Student: The target is the bacterial iron-sulfur cluster assembly protein CyaY: MMWPLAKVKFMSEAQFHEQVDDLFLQVEEILDEAESDIDYVNTSGLLTISCENASQIILSRQPPLSQVWLACLAGGLHFEQQQGSWRLTTDKSQTLGQCLAQALQAQAQERFDCSALDVLPA
The starting binder is an antibody Fv: VH: EVQLQQSGAELVKPGASVKLSCTASGFSITDLLIHWVKQRPEKGLEWIGRIYAGSGVTKYDPKFQDKATITADTSSNTAYLQLSSLTSEDTAVYYCAGARVLYFEYWGQGTTLTVSS VL: DIQMTQSPASLSASVGETVTITCRASGNIEIFLAWYQQKQGKSPQLLVYNADTLADGVPSRFSGSGSGTQYSLKINSLQPEDFGSYYCQHPDIDLYTFGGGTKLEIK

Computed backbone of the complex, before any changes:
Amino acid sequence: MMWPLAKVKFMSEAQFHEQVDDLFLQVEEILDEAESDIDYVNTSGLLTISCENASQIILSRQPPLSQVWLACLAGGLHFEQQQGSWRLTTDKSQTLGQCLAQALQAQAQERFDCSALDVLPA
Amino acid sequence: EVQLQQSGAELVKPGASVKLSCTASGFSITDLLIHWVKQRPEKGLEWIGRIYAGSGVTKYDPKFQDKATITADTSSNTAYLQLSSLTSEDTAVYYCAGARVLYFEYWGQGTTLTVSS
Amino acid sequence: DIQMTQSPASLSASVGETVTITCRASGNIEIFLAWYQQKQGKSPQLLVYNADTLADGVPSRFSGSGSGTQYSLKINSLQPEDFGSYYCQHPDIDLYTFGGGTKLEIK
């Protein structure tokens, strides 16, 4: 028997992980275009970026909060989904794409266009 | 080869201040976070704080906020820990450590500070 | 603030034995936990990061495990060079917390 389902708009933990997995794949695609010597490892639910100068940037997830964490030399930043993008919890005018590009500019000495990260899939 | 070399042992009187140094070689201190860690005799490790020399931004454990000042001089590739208003509780070995972002992968040899009343 | 409770505080064991040291966080630290080894008179050295990943050059008889709030360091078939102190640590880039330490002594 088919039942009509109201579309559910909440994000389950499984949906959160799927969206973060997609986000990390997009980051990897951006990094694959790097001119500088950048490596990355995606294991255990986190993405570790190693810049040419050996400094690192880590992207991880905090499922109970539905947040993504960005750790870089400048500090630790948390992002939540708001208005169709990942936004900095302490300043909603800033996005994850903007903050990651700033970290890469500082640590890898390379400019990246990370604006694709600021558009959540429909 | 990344190395952190710390300044030599210090013997100081209560109420004085002291400045400990940590000089990096094999890399620029602007490429790491430099941390300071305290270890009193028969005690564990205590995190004091850290500096990102690239921006000059520091973070401290709240219990060291009024005791410690962390600075860096990029021209000499050296980080510093200044301790003020010394008491016997400040007698300890002080380590500097380097992190590429999170984990303390590089350690100095430690500096022994003795505060003698 | 996250607190790290490490146990036991001291442990005696013989060469060839297997030991486990535990670390409990007061809140969920995901997998961001390190283990450091400090031999007497020496600086600490990183053993394990991200809870279960061995640092370069660390023998495979060491293993880390855990997630959330409960973490363990296991040392299989103890060797003479393994005696010393062990510390867990939660690294948060703005605040770092060490456990109280475990002194591992020869029986």
């Amino acid at each position: 028997m088919m039942w009509p389902l109201a579309k559910v708009k909440f994000m389950s933990e499984a949906q959160f992980h799927e969206q973060v997995d997609d986000l990390f794949l997009q980051v990897e695609e951006i990094l694959d275009e790097a001119e500088s010597d950048i490596d990355y490892v995606n294991t255990s639910g986190l993405l570790t970026i190693s810049c040419e100068n050996a400094s690192q940037i880590i992207l991880s997830r905090q499922p109970p909060l539905s947040q993504v964490w960005l750790a870089c030399l400048a500090g630790g930043l948390h992002f939540e989904q708001q208005q169709g993008s990942w936004r900095l919890t302490t300043d909603k005018s800033q996005t994850l794409g903007q903050c990651l590009a700033q970290a890469l500019q500082a640590q890898a000495q390379e400019r990246f266009d990370c604006s694709a990260l600021d558009v959540l899939p429909a | 080869e990344v190395q952190l070399q710390q300044s030599g042992a210090e013997l100081v009187k209560p109420g004085a201040s002291v400045k400990l140094s940590c000089t990096a070689s094999g890399f620029s201190i602007t490429d790491l976070l430099i941390h300071w860690v305290k270890q009193r005799p028969e005690k564990g490790l205590e995190w004091i704080g850290r500096i990102y020399a690239g921006s000059g931004v520091t973070k401290y454990d709240p219990k060291f906020q009024d005791k410690a000042t962390i600075t860096a001089d990029t021209s000499s590739n050296t980080a510093y820990l200044q301790l003020s208003s010394l008491t016997s509780e400040d007698t300890a070995v002080y380590y500097c450590a380097g992190a590429r972002v999170l984990y303390f992968e590089y350690w100095g040899q430690g500096t022994t500070l003795t505060v003698s009343s | 603030d996250i607190q790290m409770t490490q146990s036991p505080a001291s442990l005696s064991a013989s060469v060839g034995e297997t030991v486990t040291i535990t670390c409990r966080a007061s809140g969920n630290i995901e997998i961001f936990l390190a283990w450091y080894q400090q031999k007497q008179g020496k600086s600490p050295q990183l053993l394990v990061y991200n809870a279960d990943t061995l640092a370069d050059g660390v023998p495979s008889r060491f293993s880390g495990s855990g997630s959330g709030t409960q973490y363990s360091l296991k040392i299989n078939s103890l060797q003479p060079e393994d005696f010393g102190s062990y510390y867990c640590q939660h690294p948060d880039i703005d605040l770092y917390t060490f456990g109280g330490g475990t002194k591992l002594e020869i029986k």
Where do they meet?

Tutor: Mainly along target strands bearing L46, Q56, I58 and W69, and around L73 to G76. H: and L: mark the binder's heavy and light chains, target residues have no prefix, and numbering is sequential along each chain. All structures and outcomes here are computed, not measured. Each mutant is built on the running best and compared with it.

Student: How is predicted binding affected by H:R100S, L:E30Q and L:I93S?

Tutor: Very negatively. In the starting design, H:R100 in CDR-H3 lies against A54, S55 and Q56, with a backbone-to-backbone hydrogen bond to Q56. L:E30 grazes R61 to P63, and L:I93 meets G75. The mutant has no reliable placement, so the cause stays uncertain.

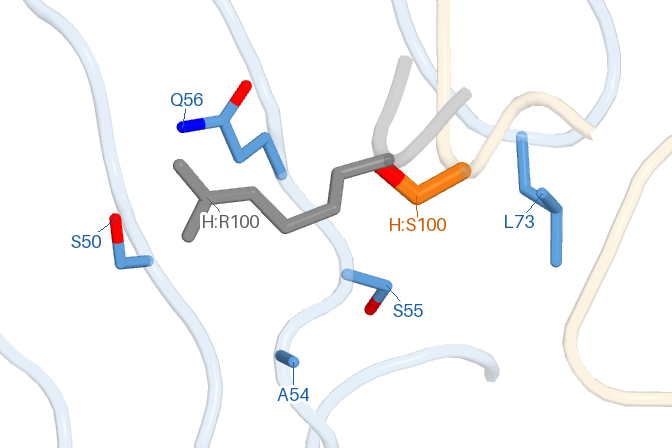
H:R100S near A54, S55 and Q56, with the old side chain gray, the new one orange and target residues blue. These views use one predicted model apiece and draw its polar contacts as dashes; only those that persist from model to model count as bonds in the text.

Student: Tell me plainly whether H:D31N with H:L33N should help or harm binding.

Tutor: It should help, and this becomes the running best. In CDR-H1, H:N31 keeps aspartate's hydrogen bond to N53. H:N33 still touches L73 and adds a hydrogen bond to its backbone, which leucine's side chain cannot make. H:R50 gains one there too. Satisfying that loop's backbone plausibly helps, though neither edit is tested alone.

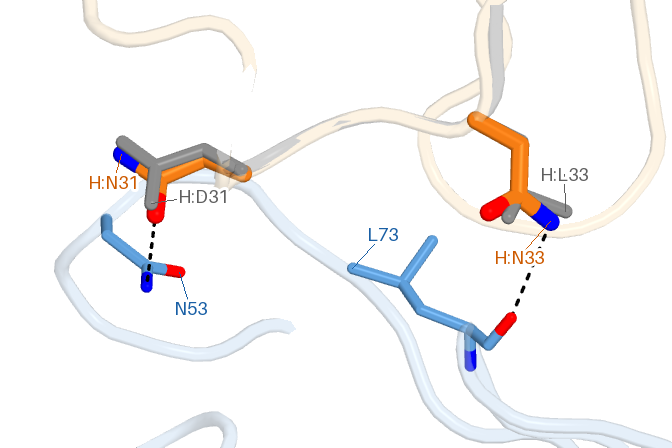
H:D31N and H:L33N beside N53 and L73.

Student: Estimate whether H:N31L, H:A99D and H:R100M improve, impair or maintain binding.

Tutor: They likely impair it severely, and the complex cannot be modelled with confidence. Leucine cannot keep the side-chain hydrogen bond to N53, aspartate brings charge near greasy L73, and methionine removes the charge beside A54 and Q56. Any could contribute.

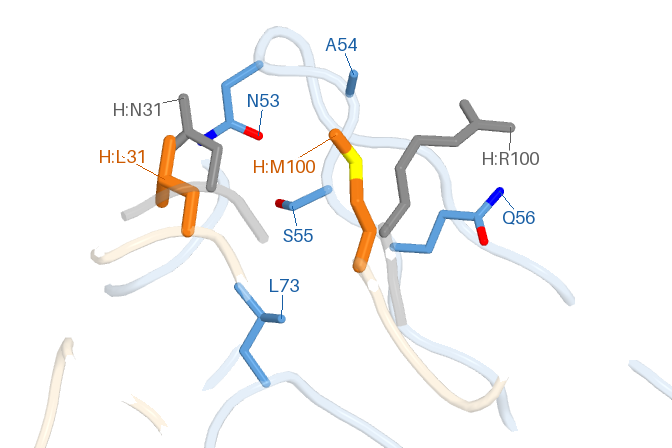
H:R100M and H:N31L near N53, A54, Q56 and L73.

Student: What do H:Y52F and L:I93V do to predicted binding?

Tutor: Little, so the running best stays. In CDR-H2, H:F52 covers L73 and A74 as tyrosine does, suggesting the hydroxyl is dispensable. In CDR-L3, L:V93 adds A71 and G76 to its G75 contact, while the H:R50 hydrogen bond shifts from the backbone of L73 to that of A74.

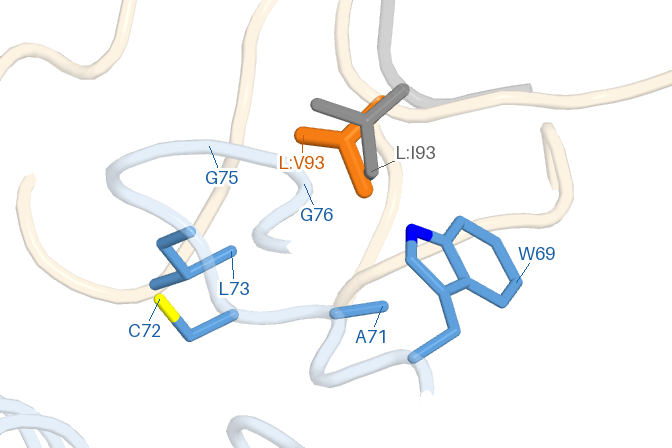
L:I93V beside A71, G75 and G76.

Student: Would H:R100D with H:L102F be expected to help or harm?

Tutor: Harm, badly, leaving no trustworthy pose. One edit reverses the charge beside A54 and Q56, and the other puts a ring where leucine meets I58. Charge or crowding might be responsible.

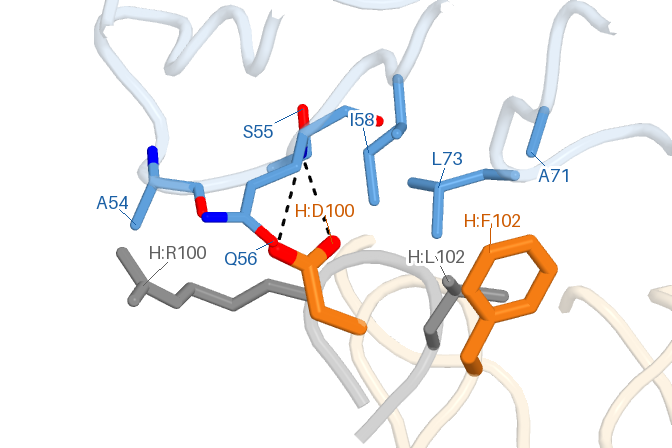
H:R100D and H:L102F near A54, Q56 and I58.

Student: What's your estimate for H:L32A, H:S55Q and H:F104M?

Tutor: They likely improve binding, and all three enter the running best. Position H:32 only brushes L73 before and after, H:Q55 newly grazes A74 and A106, and H:104 has no lasting target contact either way. Elsewhere, H:R50 gains a hydrogen bond to the A74 backbone and H:V57 settles against A74. The effect may be indirect, through how the binder's loops sit.

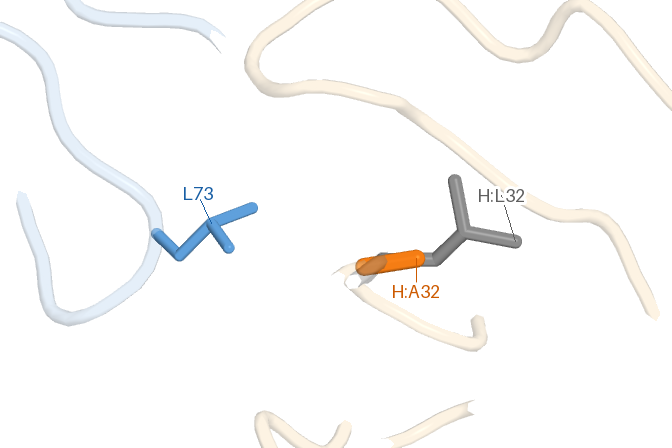
H:L32A near L73.

Student: How is binding affected by H:Y52H, L:N50I and L:D92S?

Tutor: Very negatively, the prediction says, with no dependable placement. Histidine offers L73 and A74 a smaller, more polar ring. L:N50 and L:D92 only skim L46 and W69 respectively, so I suspect the ring, but it isn't isolated.

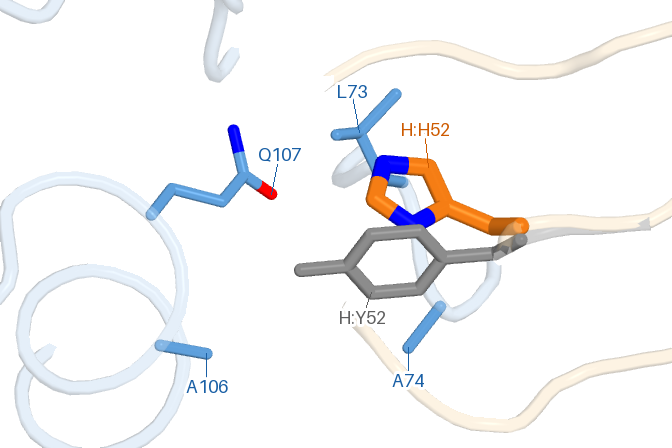
H:Y52H, laid onto the earlier design's pose, near L73 and A74.

Student: Plainly, should H:R100L with L:I93S help or harm?

Tutor: It should harm. H:L100 keeps the backbone bond to Q56 but lies against A54 and S55 instead of A54 and Q56. L:S93 still meets G75 and bonds to the G76 backbone, while L:D94 loses its own bond there. H:L102 gains A71, but H:V57 loses A74. Keeping the Q56 backbone bond evidently isn't enough.

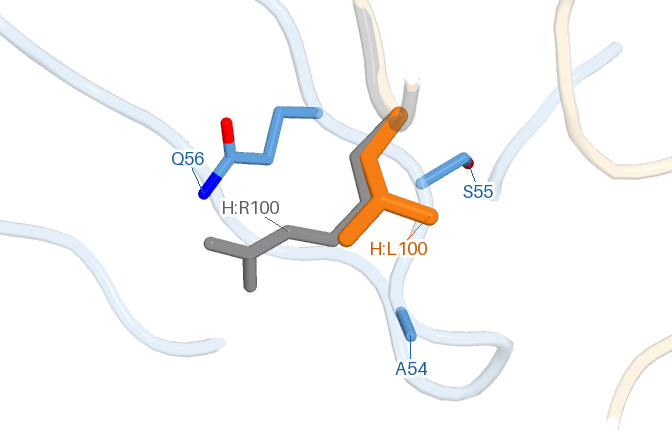
H:R100L beside A54, S55 and Q56.

Student: Do H:K59R and L:D94H likely improve, impair or maintain binding?

Tutor: They likely impair it. H:R59 grazes A74 as lysine does, and L:H94 keeps the hydrogen bond to the G76 backbone while adding contact with G75. H:V57 loses A74, but the contacts don't clearly explain the decline.

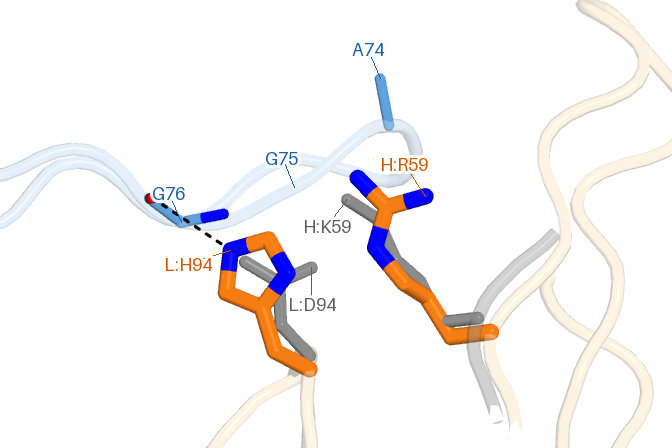
L:D94H and H:K59R near A74, G75 and G76.

Student: How does predicted binding respond to H:N33L with H:V101H?

Tutor: Very negatively. Leucine still touches L73 but gives up the bond to its backbone. H:V101 nestles among Q56, I58, A71 and C72, whereas histidine reaches only Q56, perhaps being too large and polar for that spot. H:R50 and H:V57 also lose their hold on A74, and H:R100 rests less against Q56.

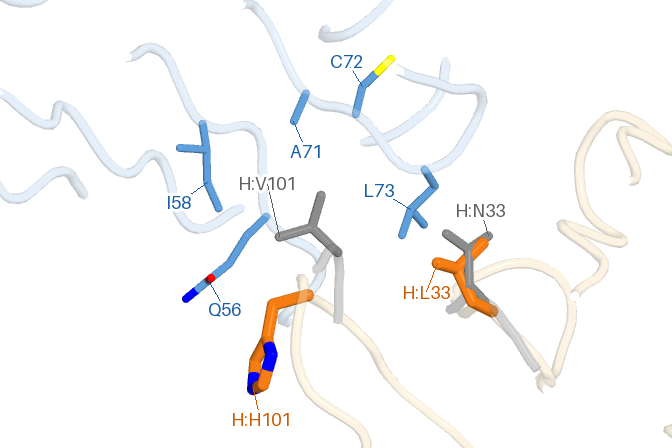
H:V101H and H:N33L near Q56, I58, A71, C72 and L73.

Student: Are H:N33I and H:Q55K expected to help or harm?

Tutor: Harm, greatly. Isoleucine touches L73 but cannot bond to its backbone, and H:K55 loses glutamine's light contact with A74 and A106. H:R50 drops its bonds to both L73 and A74, and H:V57 leaves A74. A greasy H:33 may unsettle the surrounding polar network, though lysine could share the blame.

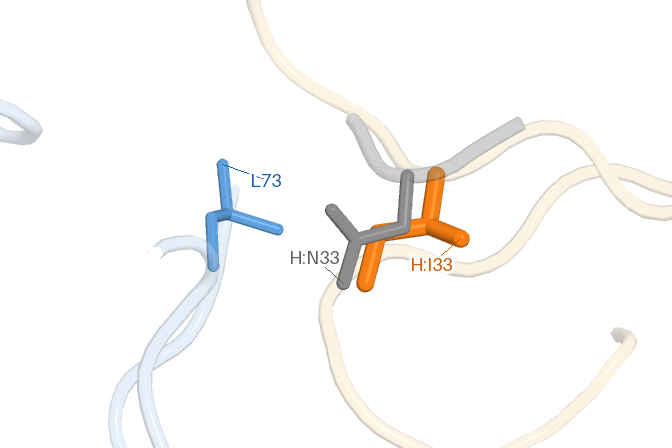
H:N33I beside L73.

Student: Estimate the effect of H:Y52H, L:F32W and L:I93V.

Tutor: They likely impair binding severely, and no convincing pose emerges. L:F32 in CDR-L1 fits against L46, S60 and W69, where tryptophan might be too bulky. Histidine again replaces the ring over L73 and A74. L:I93V appears in an earlier neutral mutant, making it the weakest suspect.

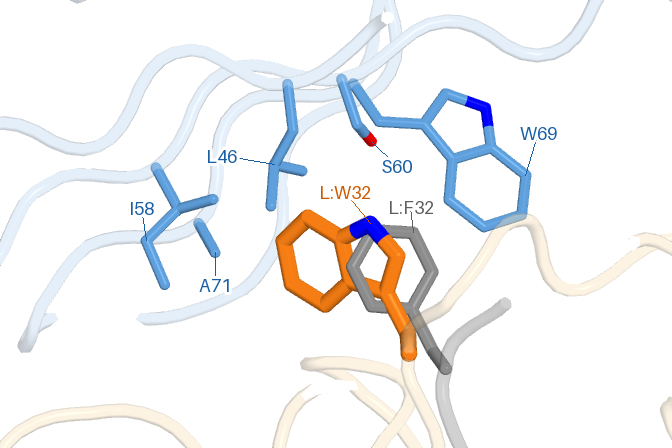
L:F32W near L46, S60 and W69.

Student: How is predicted binding affected by H:V57Q, H:R100K and H:L102A?

Tutor: Very negatively, with the placement left uncertain. Glutamine makes the A74 contact polar, and alanine shortens the side chain meeting I58. Lysine preserves the charge beside A54 and Q56, but with those companions we can't tell whether it could replace arginine.

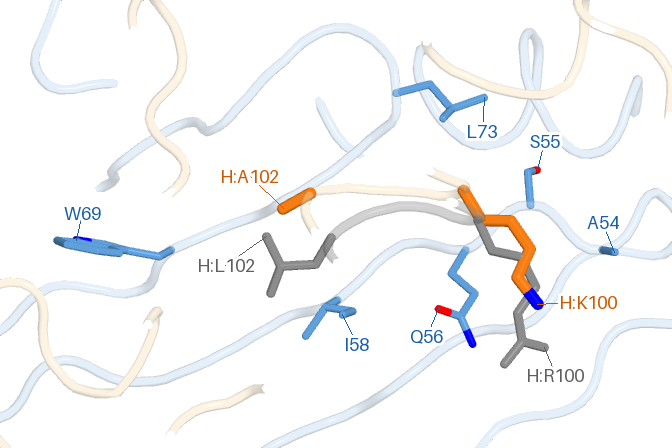
H:R100K and H:L102A near A54, Q56 and I58.

Student: Tell me whether H:N33D with H:K59D should help or harm.

Tutor: It should harm. H:D33 touches L73 without bonding to its backbone, perhaps because aspartate has asparagine's shape but lacks its hydrogen-bond donor. H:D59 no longer reaches A74. The H:R50 and H:V57 contacts with A74 go too, as does the L:D94 bond to G76.

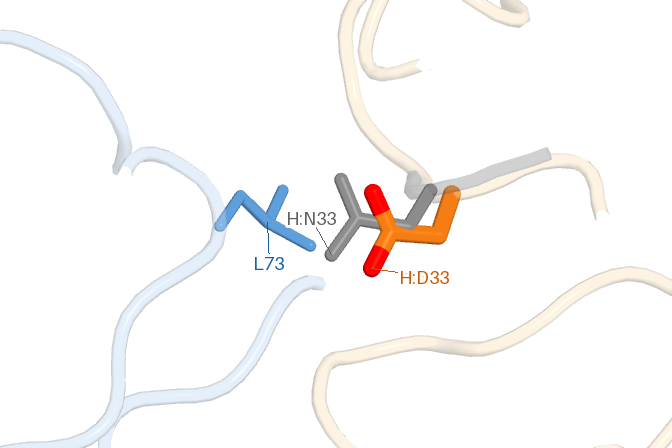
H:N33D beside L73.

Student: What's the likely effect of H:N31Y, H:A32L and L:D92V?

Tutor: They likely impair binding. H:Y31 still touches N53 and reaches Q107, but trades the hydrogen bond to N53 for one to Q109. H:L32 brushes L73 as alanine does, and L:V92 loses a faint W69 contact. H:V57 lets go of A74 and L:D94 of G76, so the extra reach apparently doesn't repay the losses.

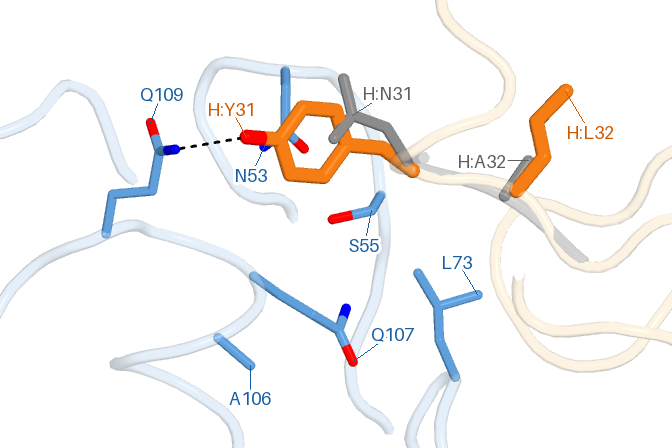
H:N31Y and H:A32L near N53, L73, Q107 and Q109.

Student: How is predicted binding affected by H:Y52W with L:I93L?

Tutor: It isn't, really, and the running best stays. Tryptophan still covers L73 and A74, and L:L93 adds A71 to its G75 contact. H:N33 and L:D94 lose their bonds to the L73 and G76 backbones, so those bonds seem not to be indispensable, or the new packing compensates.

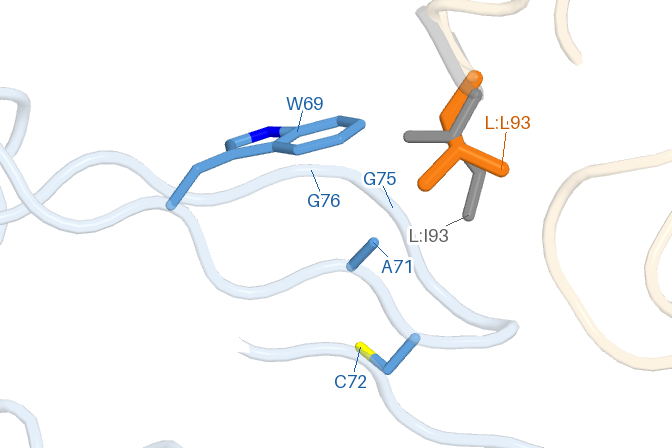
L:I93L beside A71 and G75.

Student: Which design is best overall?

Tutor: The one carrying H:D31N, H:L32A, H:L33N, H:S55Q and H:F104M. Its modelled interface is confident, and its predicted binding is far better than the start's: VH: EVQLQQSGAELVKPGASVKLSCTASGFSITNANIHWVKQRPEKGLEWIGRIYAGQGVTKYDPKFQDKATITADTSSNTAYLQLSSLTSEDTAVYYCAGARVLYMEYWGQGTTLTVSS VL: DIQMTQSPASLSASVGETVTITCRASGNIEIFLAWYQQKQGKSPQLLVYNADTLADGVPSRFSGSGSGTQYSLKINSLQPEDFGSYYCQHPDIDLYTFGGGTKLEIK

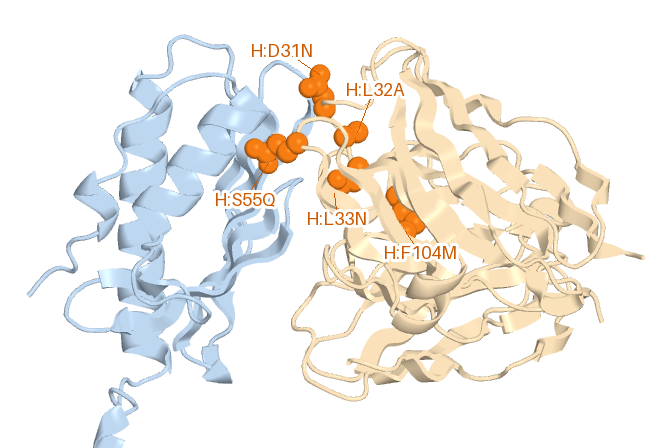
The final complex, with the target pale blue, the binder pale orange and side chains that differ from the start as orange spheres.

Student: So what does this target want from a binder?

Tutor: The predictions favor polar partners for the backbone from L73 to G76, supplied by H:N33, H:R50 and L:D94, plus H:N31 bonding to N53. Around these they favor nonpolar cover: tyrosine, phenylalanine or tryptophan at H:52 over L73 and A74, H:V57 against A74, and isoleucine, valine or leucine at L:93 by G75.

On the strands, they favor keeping H:R100 along Q56, compact H:V101 among Q56, I58, A71 and C72, H:L102 on I58, and L:F32 against L46, S60 and W69.

They disfavor mutants that replace H:R100, put histidine at H:52 or H:101, or make H:33 greasy or acidic. Those edits always come with others, so the blame on any single one remains an inference.